Engineer: The target is proteasome 26S subunit, non-ATPase 5.

Target sequence: MRIGYQAKNASTELKIRCLDAVSSLLYLPPEQQTDDLLRMTESWFSSLSQDPLELFRGISSQPFPELHCAALKVFTAIANQPWAQKLMFNSPGFVEYVMDRSVERDKASKDAKYELVKALANSKTIAEIFGNPNYLRLRTYLSEGPYYVKPVSTTAVEGAE

Starting nanobody, numbered sequentially along the chain: QVQLQESGGGLVQTGGSLRLSCKASGRTSDFDFLAWSRQAPGKQREFVASIFGDDDGTYYSGSVKGRFTVSRDNAKETVYLQMNDLKPEDSAVYYCAAVSVSDLLSEEELSAYWGRGTQVTVSS

All structures and outcomes here are computational predictions rather than experimental measurements.

What does p.Ala35Trp do in the nanobody's CDR1?

Analyst: It scores below the starting design. Alanine only grazes target Leu25, whereas tryptophan rests against both Ser24 and Leu25. But the nanobody shifts and, despite some new contacts, loses packing on target Met40 and Ser43 and a salt bridge to Asp36. The large ring may not fit without displacing its neighbours.

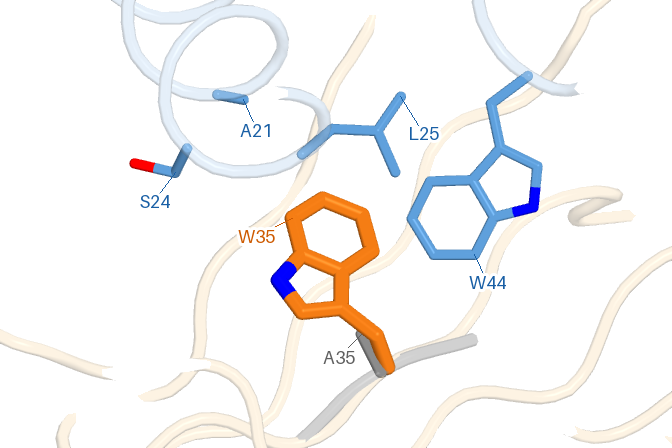
The p.Ala35Trp site near target Ser24 and Leu25, with the old side chain gray, the new one orange and target residues blue. Here and below, any dashes link polar atoms that lie close in one sampled model; the discussion ignores those that don't recur across predictions.

Engineer: What about p.Ala35Val, p.Ser50Leu, p.Leu104Gln and p.Leu105Trp together?

Analyst: That design scores far below the start, with no reliable placement on the target. The CDR3 leucines originally lie against target Leu48 and Leu55. Making one polar and the other bulky could spoil that hydrophobic fit, though the other two mutations may also contribute.

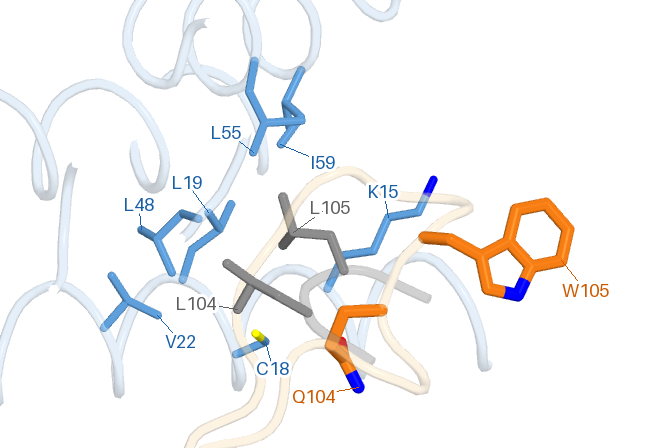
Mutations p.Leu104Gln and p.Leu105Trp, overlaid on the earlier pose, near target Leu48 and Leu55.

Engineer: And p.Phe52Glu in CDR2?

Analyst: It scores above the start and becomes the working design. Phenylalanine sits against target Ser43 and Trp44; glutamate instead hydrogen-bonds to Trp44, whose ring NH suits a carboxylate partner. The pose also adjusts: framework Gln44 and Phe47 gain hydrogen bonds to target Tyr27 and Gln32, while the Asp36 salt bridge goes.

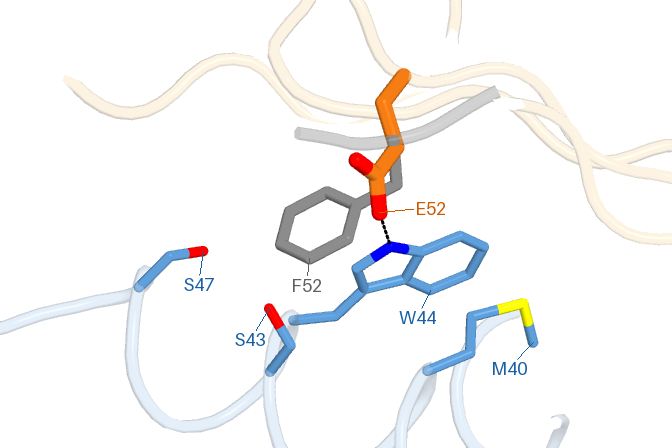
The p.Phe52Glu site beside target Ser43 and Trp44.

Engineer: How does it fare with p.Asp30Gln, p.Ser100Thr, p.Ser102Lys and p.Glu109Phe added?

Analyst: The result scores below the working design. In CDR3, Glu109 lies against target Lys8 and Ser102 brushes Arg2, but none of the four replacements holds a contact, and the pose moves. Removing an acid and adding a base near those positive residues may be unfavourable.

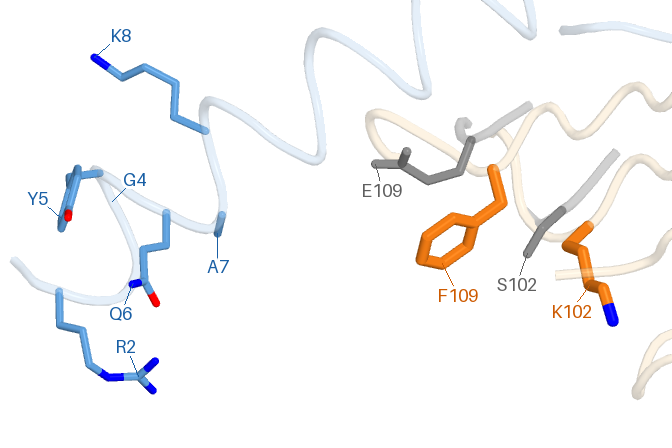
Mutations p.Glu109Phe and p.Ser102Lys, with target Arg2 and Lys8.

Engineer: What happens with p.Phe31Tyr in CDR1?

Analyst: The design scores far below the working one. Neither ring steadily touches the target, yet the nanobody moves, and framework Phe47 and Trp114 leave target Leu28 and Ser24. The added hydroxyl might disturb the loop's own packing.

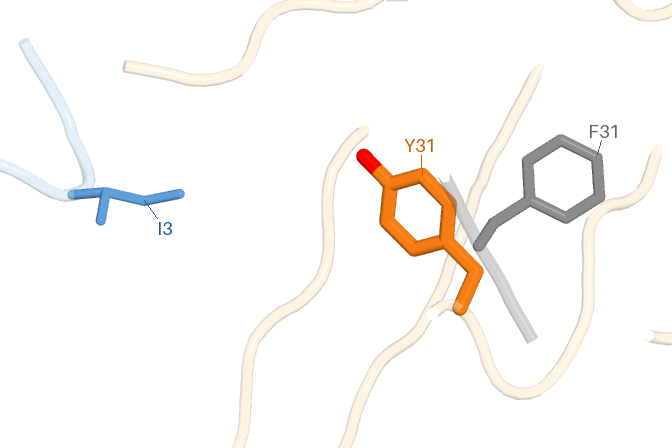
The p.Phe31Tyr site, with target Ile3.

Engineer: And p.Ser50Asp with p.Leu110Phe?

Analyst: Together they score far below the working design, leaving the binding mode uncertain. Ser50 in CDR2 sits against target Trp44, and Leu110 in CDR3 against Cys18 and Phe56. Either a buried charge or an oversized ring could be responsible.

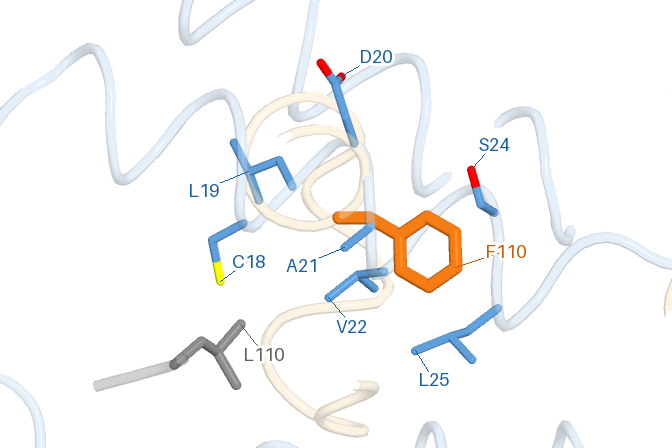
Mutation p.Leu110Phe, overlaid on the earlier pose, near target Cys18 and Val22.

Engineer: What about p.Val101Phe and p.Ser111Thr in CDR3?

Analyst: This pair scores far below the working design. Valine meets target Leu48, while phenylalanine spreads over Trp44, Ser47 and Leu48. Threonine loses serine's faint touch on target Cys18. The pose shifts, so the ring's wider reach may cost fit elsewhere.

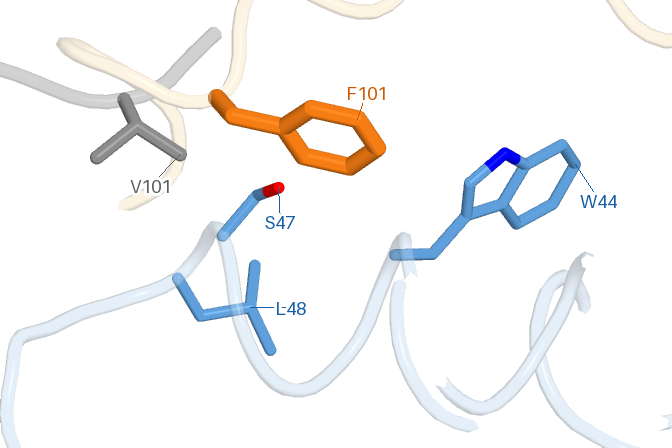
Mutation p.Val101Phe against target Trp44, Ser47 and Leu48.

Engineer: How does p.Phe33Asn do in CDR1?

Analyst: It scores far below the working design, and no dependable pose emerges. Phe33 spans target Leu25, Trp44 and Leu48. A small polar amide probably cannot cover that hydrophobic patch.

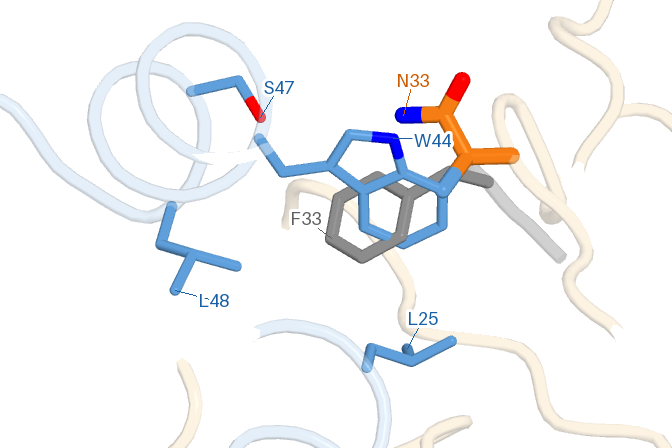
The p.Phe33Asn site among target Leu25, Trp44 and Leu48.

Engineer: And p.Phe33Leu with p.Ser100Gly?

Analyst: Again the design scores far below the working one, without a trustworthy pose. Leucine is hydrophobic but lacks the broad ring that meets target Trp44. Ser100 has no lasting contact, though glycine could loosen CDR3, so the cause is ambiguous.

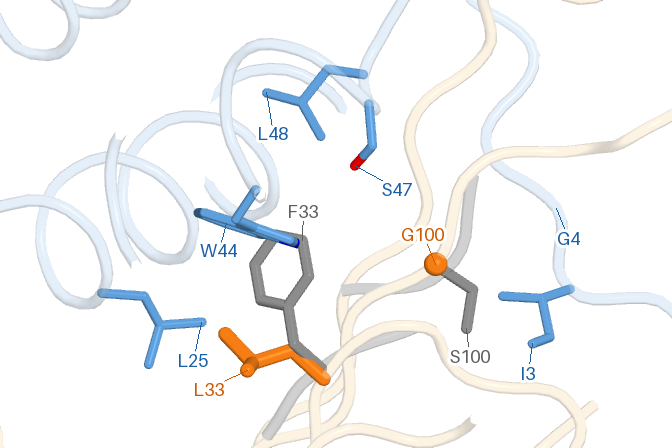
Mutations p.Phe33Leu and p.Ser100Gly, with target Ile3, Leu25 and Trp44.

Engineer: What do p.Ala97Thr and p.Val99Ser do in CDR3?

Analyst: They score far below the working design. Both original residues contact target Leu25; threonine still does, but serine scarcely reaches it. The nanobody shifts, losing contacts with target Phe56 and Ser24. Hydroxyls plausibly suit this nonpolar surface poorly.

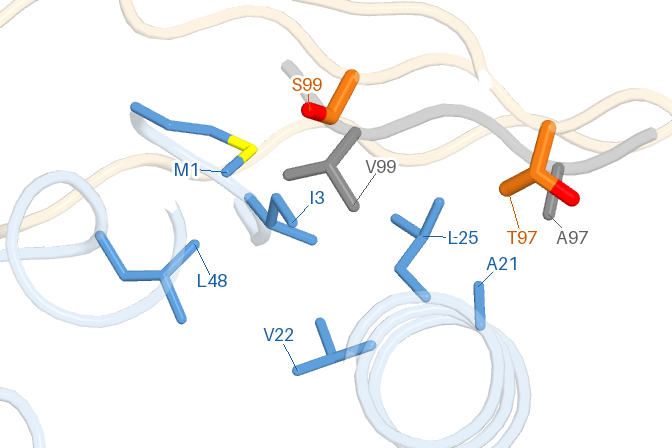
Mutations p.Ala97Thr and p.Val99Ser near target Val22 and Leu25.

Engineer: What about p.Asp103Arg and p.Leu110Ile, also in CDR3?

Analyst: This combination scores above the working design and replaces it. Asp103 has no stable partner, whereas arginine hydrogen-bonds to the backbone of target Ser47. Residue 110 leaves target Cys18 and Phe56 for Ile3 and Leu48, bonding backbone to backbone with Ile3. Nanobody Glu109 and Ser111 now engage target Arg2, and Glu107 meets Tyr5. Isoleucine favours extended backbones, which may help CDR3 pair with the target's N-terminal strand, but neither mutation is tested alone.

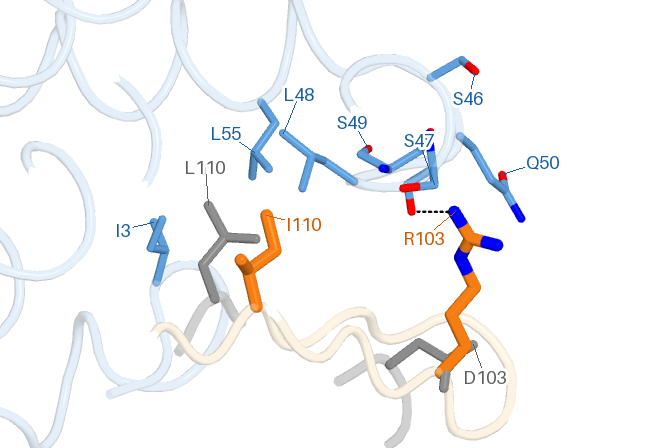
Mutations p.Asp103Arg and p.Leu110Ile beside target Ile3, Ser47 and Leu48.

Engineer: And p.Asp30Arg with p.Asp54Ser?

Analyst: That scores about level with the working design, which stays. These CDR1 and CDR2 positions hold no target contact before or after, which may explain the tolerance, although contacts with target Leu25, Tyr5 and Arg2 lapse elsewhere.

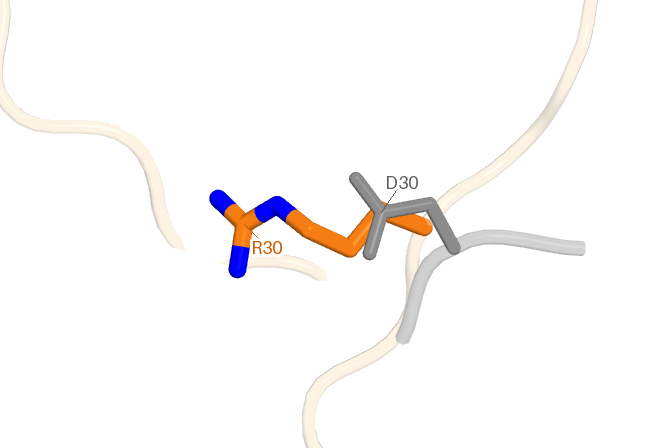
The p.Asp30Arg site, with no target residue close enough to draw.

Engineer: How do p.Thr28Ile and p.Val99Leu fare?

Analyst: They score far below the working design. Residue 28 in CDR1 stays off the target, while residue 99 switches from target Leu25 to Leu48. Nanobody Phe33 loses both those leucines and Ala35 loses Trp44, suggesting a disturbed hydrophobic core despite gains elsewhere.

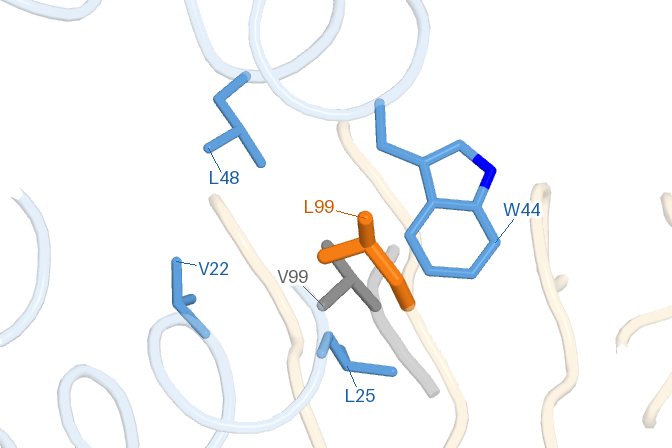
Mutation p.Val99Leu among target Val22, Leu25 and Leu48.

Engineer: And p.Val99Leu with p.Leu105Gly?

Analyst: The score is roughly unchanged, so the working design remains. Here Leu99 keeps target Leu25 and adds Val22, perhaps compensating as Phe33 again loses both leucines. Residue 105 has no regular contact either way. Leucine at 99 can therefore be tolerated.

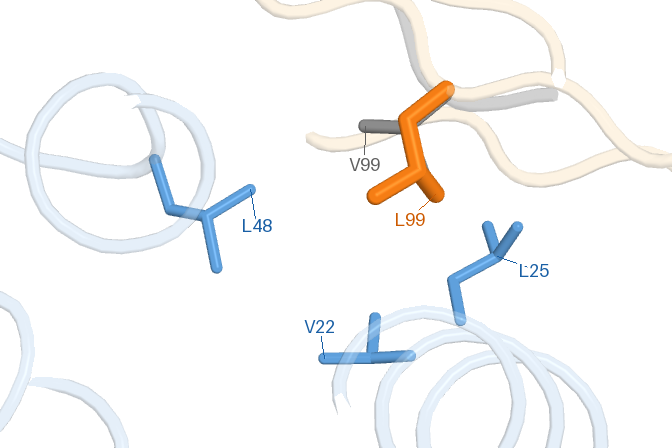
Mutation p.Val99Leu beside target Val22 and Leu25.

Engineer: What about p.Glu108Tyr and p.Ala112Ile in CDR3?

Analyst: The design scores far below the working one and cannot be placed with confidence. Glu108 hydrogen-bonds to target Ser49 and the Gln50 backbone, while Ala112 pairs with the Met1 backbone and touches Cys18. Tyrosine may break the polar network, or isoleucine may crowd the strand.

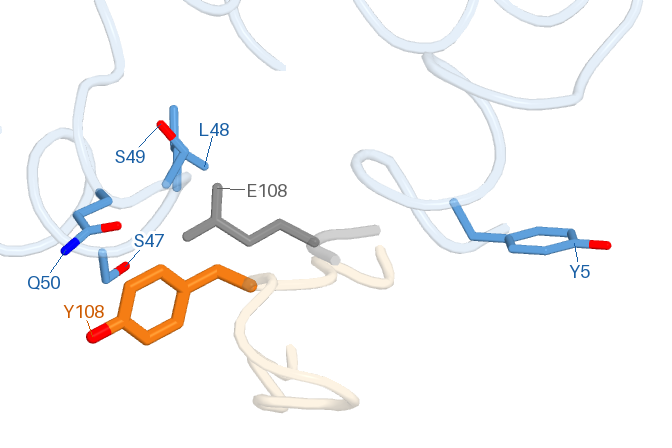
The p.Glu108Tyr site near target Ser49 and Gln50.

Engineer: And p.Phe33Met with p.Arg103Gly?

Analyst: These score far below the working design. Methionine keeps target Trp44 but misses Leu25 and Leu48, and glycine gives up the bond to Ser47. Nanobody Ile110 also separates from target Ile3. Both the hydrophobic core and strand pairing appear to suffer.

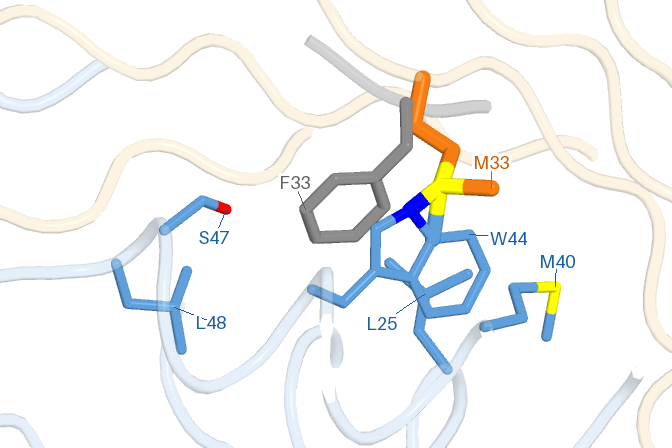
Mutation p.Phe33Met near target Leu25, Trp44 and Leu48.

Engineer: What does p.Thr28Ile do alone?

Analyst: It scores far below the working design. Neither side chain maintains a target contact, and only Ala35's packing on target Trp44 disappears. The contacts don't explain so large a drop.

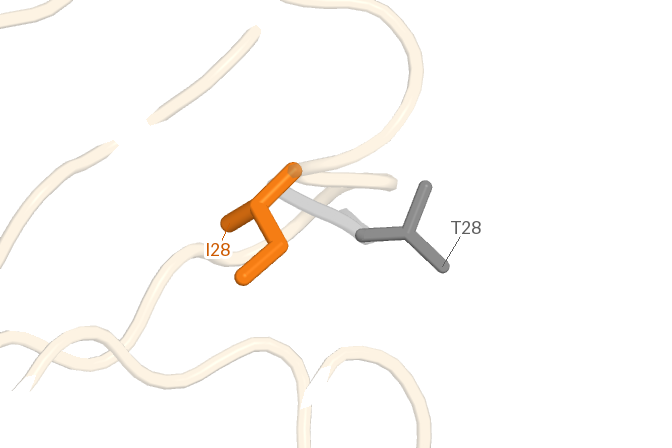
The p.Thr28Ile site, with the old nanobody overlaid on the new pose and no target residue close enough to draw.

Engineer: And p.Thr28Ile with p.Asp32Leu, p.Gly53Met and p.Glu109Ile?

Analyst: That scores above the working design and takes its place. Leu32 in CDR1 reaches target Ser47, where aspartate had no contact. Ile109 trades the salt bridge with target Arg2 for packing on Gln6, while residues 28 and 53 stay off the target. Framework Phe47 and Trp114 gain target Trp44 and Leu25, though contacts with Tyr27 and Leu28 go, as does Phe33's with Leu48. Added nonpolar packing may help, but no single mutation can be credited, and p.Thr28Ile shows how much context matters.

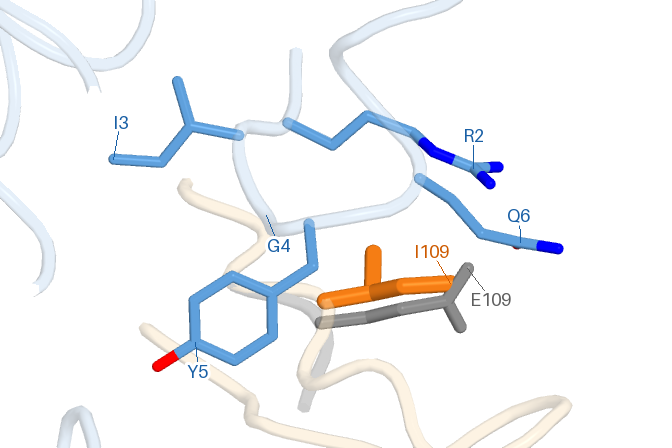
Mutation p.Glu109Ile along target Arg2 to Gln6.

Engineer: Which design is best overall?

Analyst: That one, which scores far above the start with a confidently predicted interface. It carries p.Thr28Ile, p.Asp32Leu, p.Phe52Glu, p.Gly53Met, p.Asp103Arg, p.Glu109Ile and p.Leu110Ile.

Final sequence: QVQLQESGGGLVQTGGSLRLSCKASGRISDFLFLAWSRQAPGKQREFVASIEMDDDGTYYSGSVKGRFTVSRDNAKETVYLQMNDLKPEDSAVYYCAAVSVSRLLSEEIISAYWGRGTQVTVSS

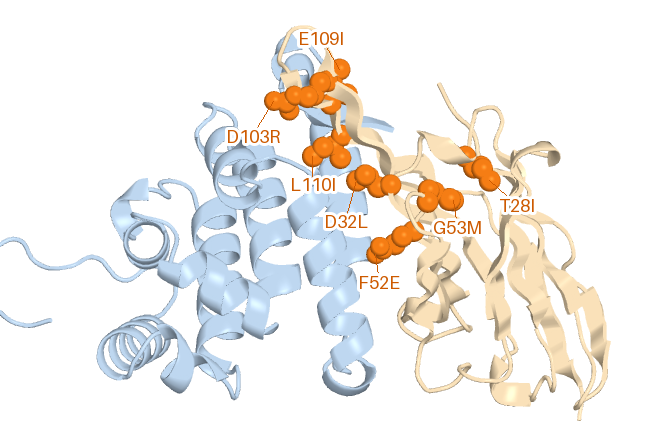
The final complex, with the target pale blue, the nanobody pale orange and the changed side chains as orange spheres.

Engineer: What does this target want from a binder?

Analyst: The predictions favour nonpolar cover for target Leu25, Trp44 and Leu48: an aromatic Phe33, small Ala35 and Ala97, and aliphatic Val101, supported by Trp114. Nanobody Phe47 and Tyr59 cover target Leu37 and Met40.

Around that core, they favour specific polar partners: Glu52 for target Trp44, Glu108 for Ser49 and Gln50, and Lys65 for Asp36. In CDR3, Ile110 and Ala112 pair their backbones with the target's N-terminal strand.

They disfavour replacing Phe33 and, on evidence mostly from combined mutations, putting large rings at 35 or 101, adding polar groups at 97 and 99, or disturbing 108 and 112. Even CDR1 positions without target contacts, such as 28 and 31, call for caution.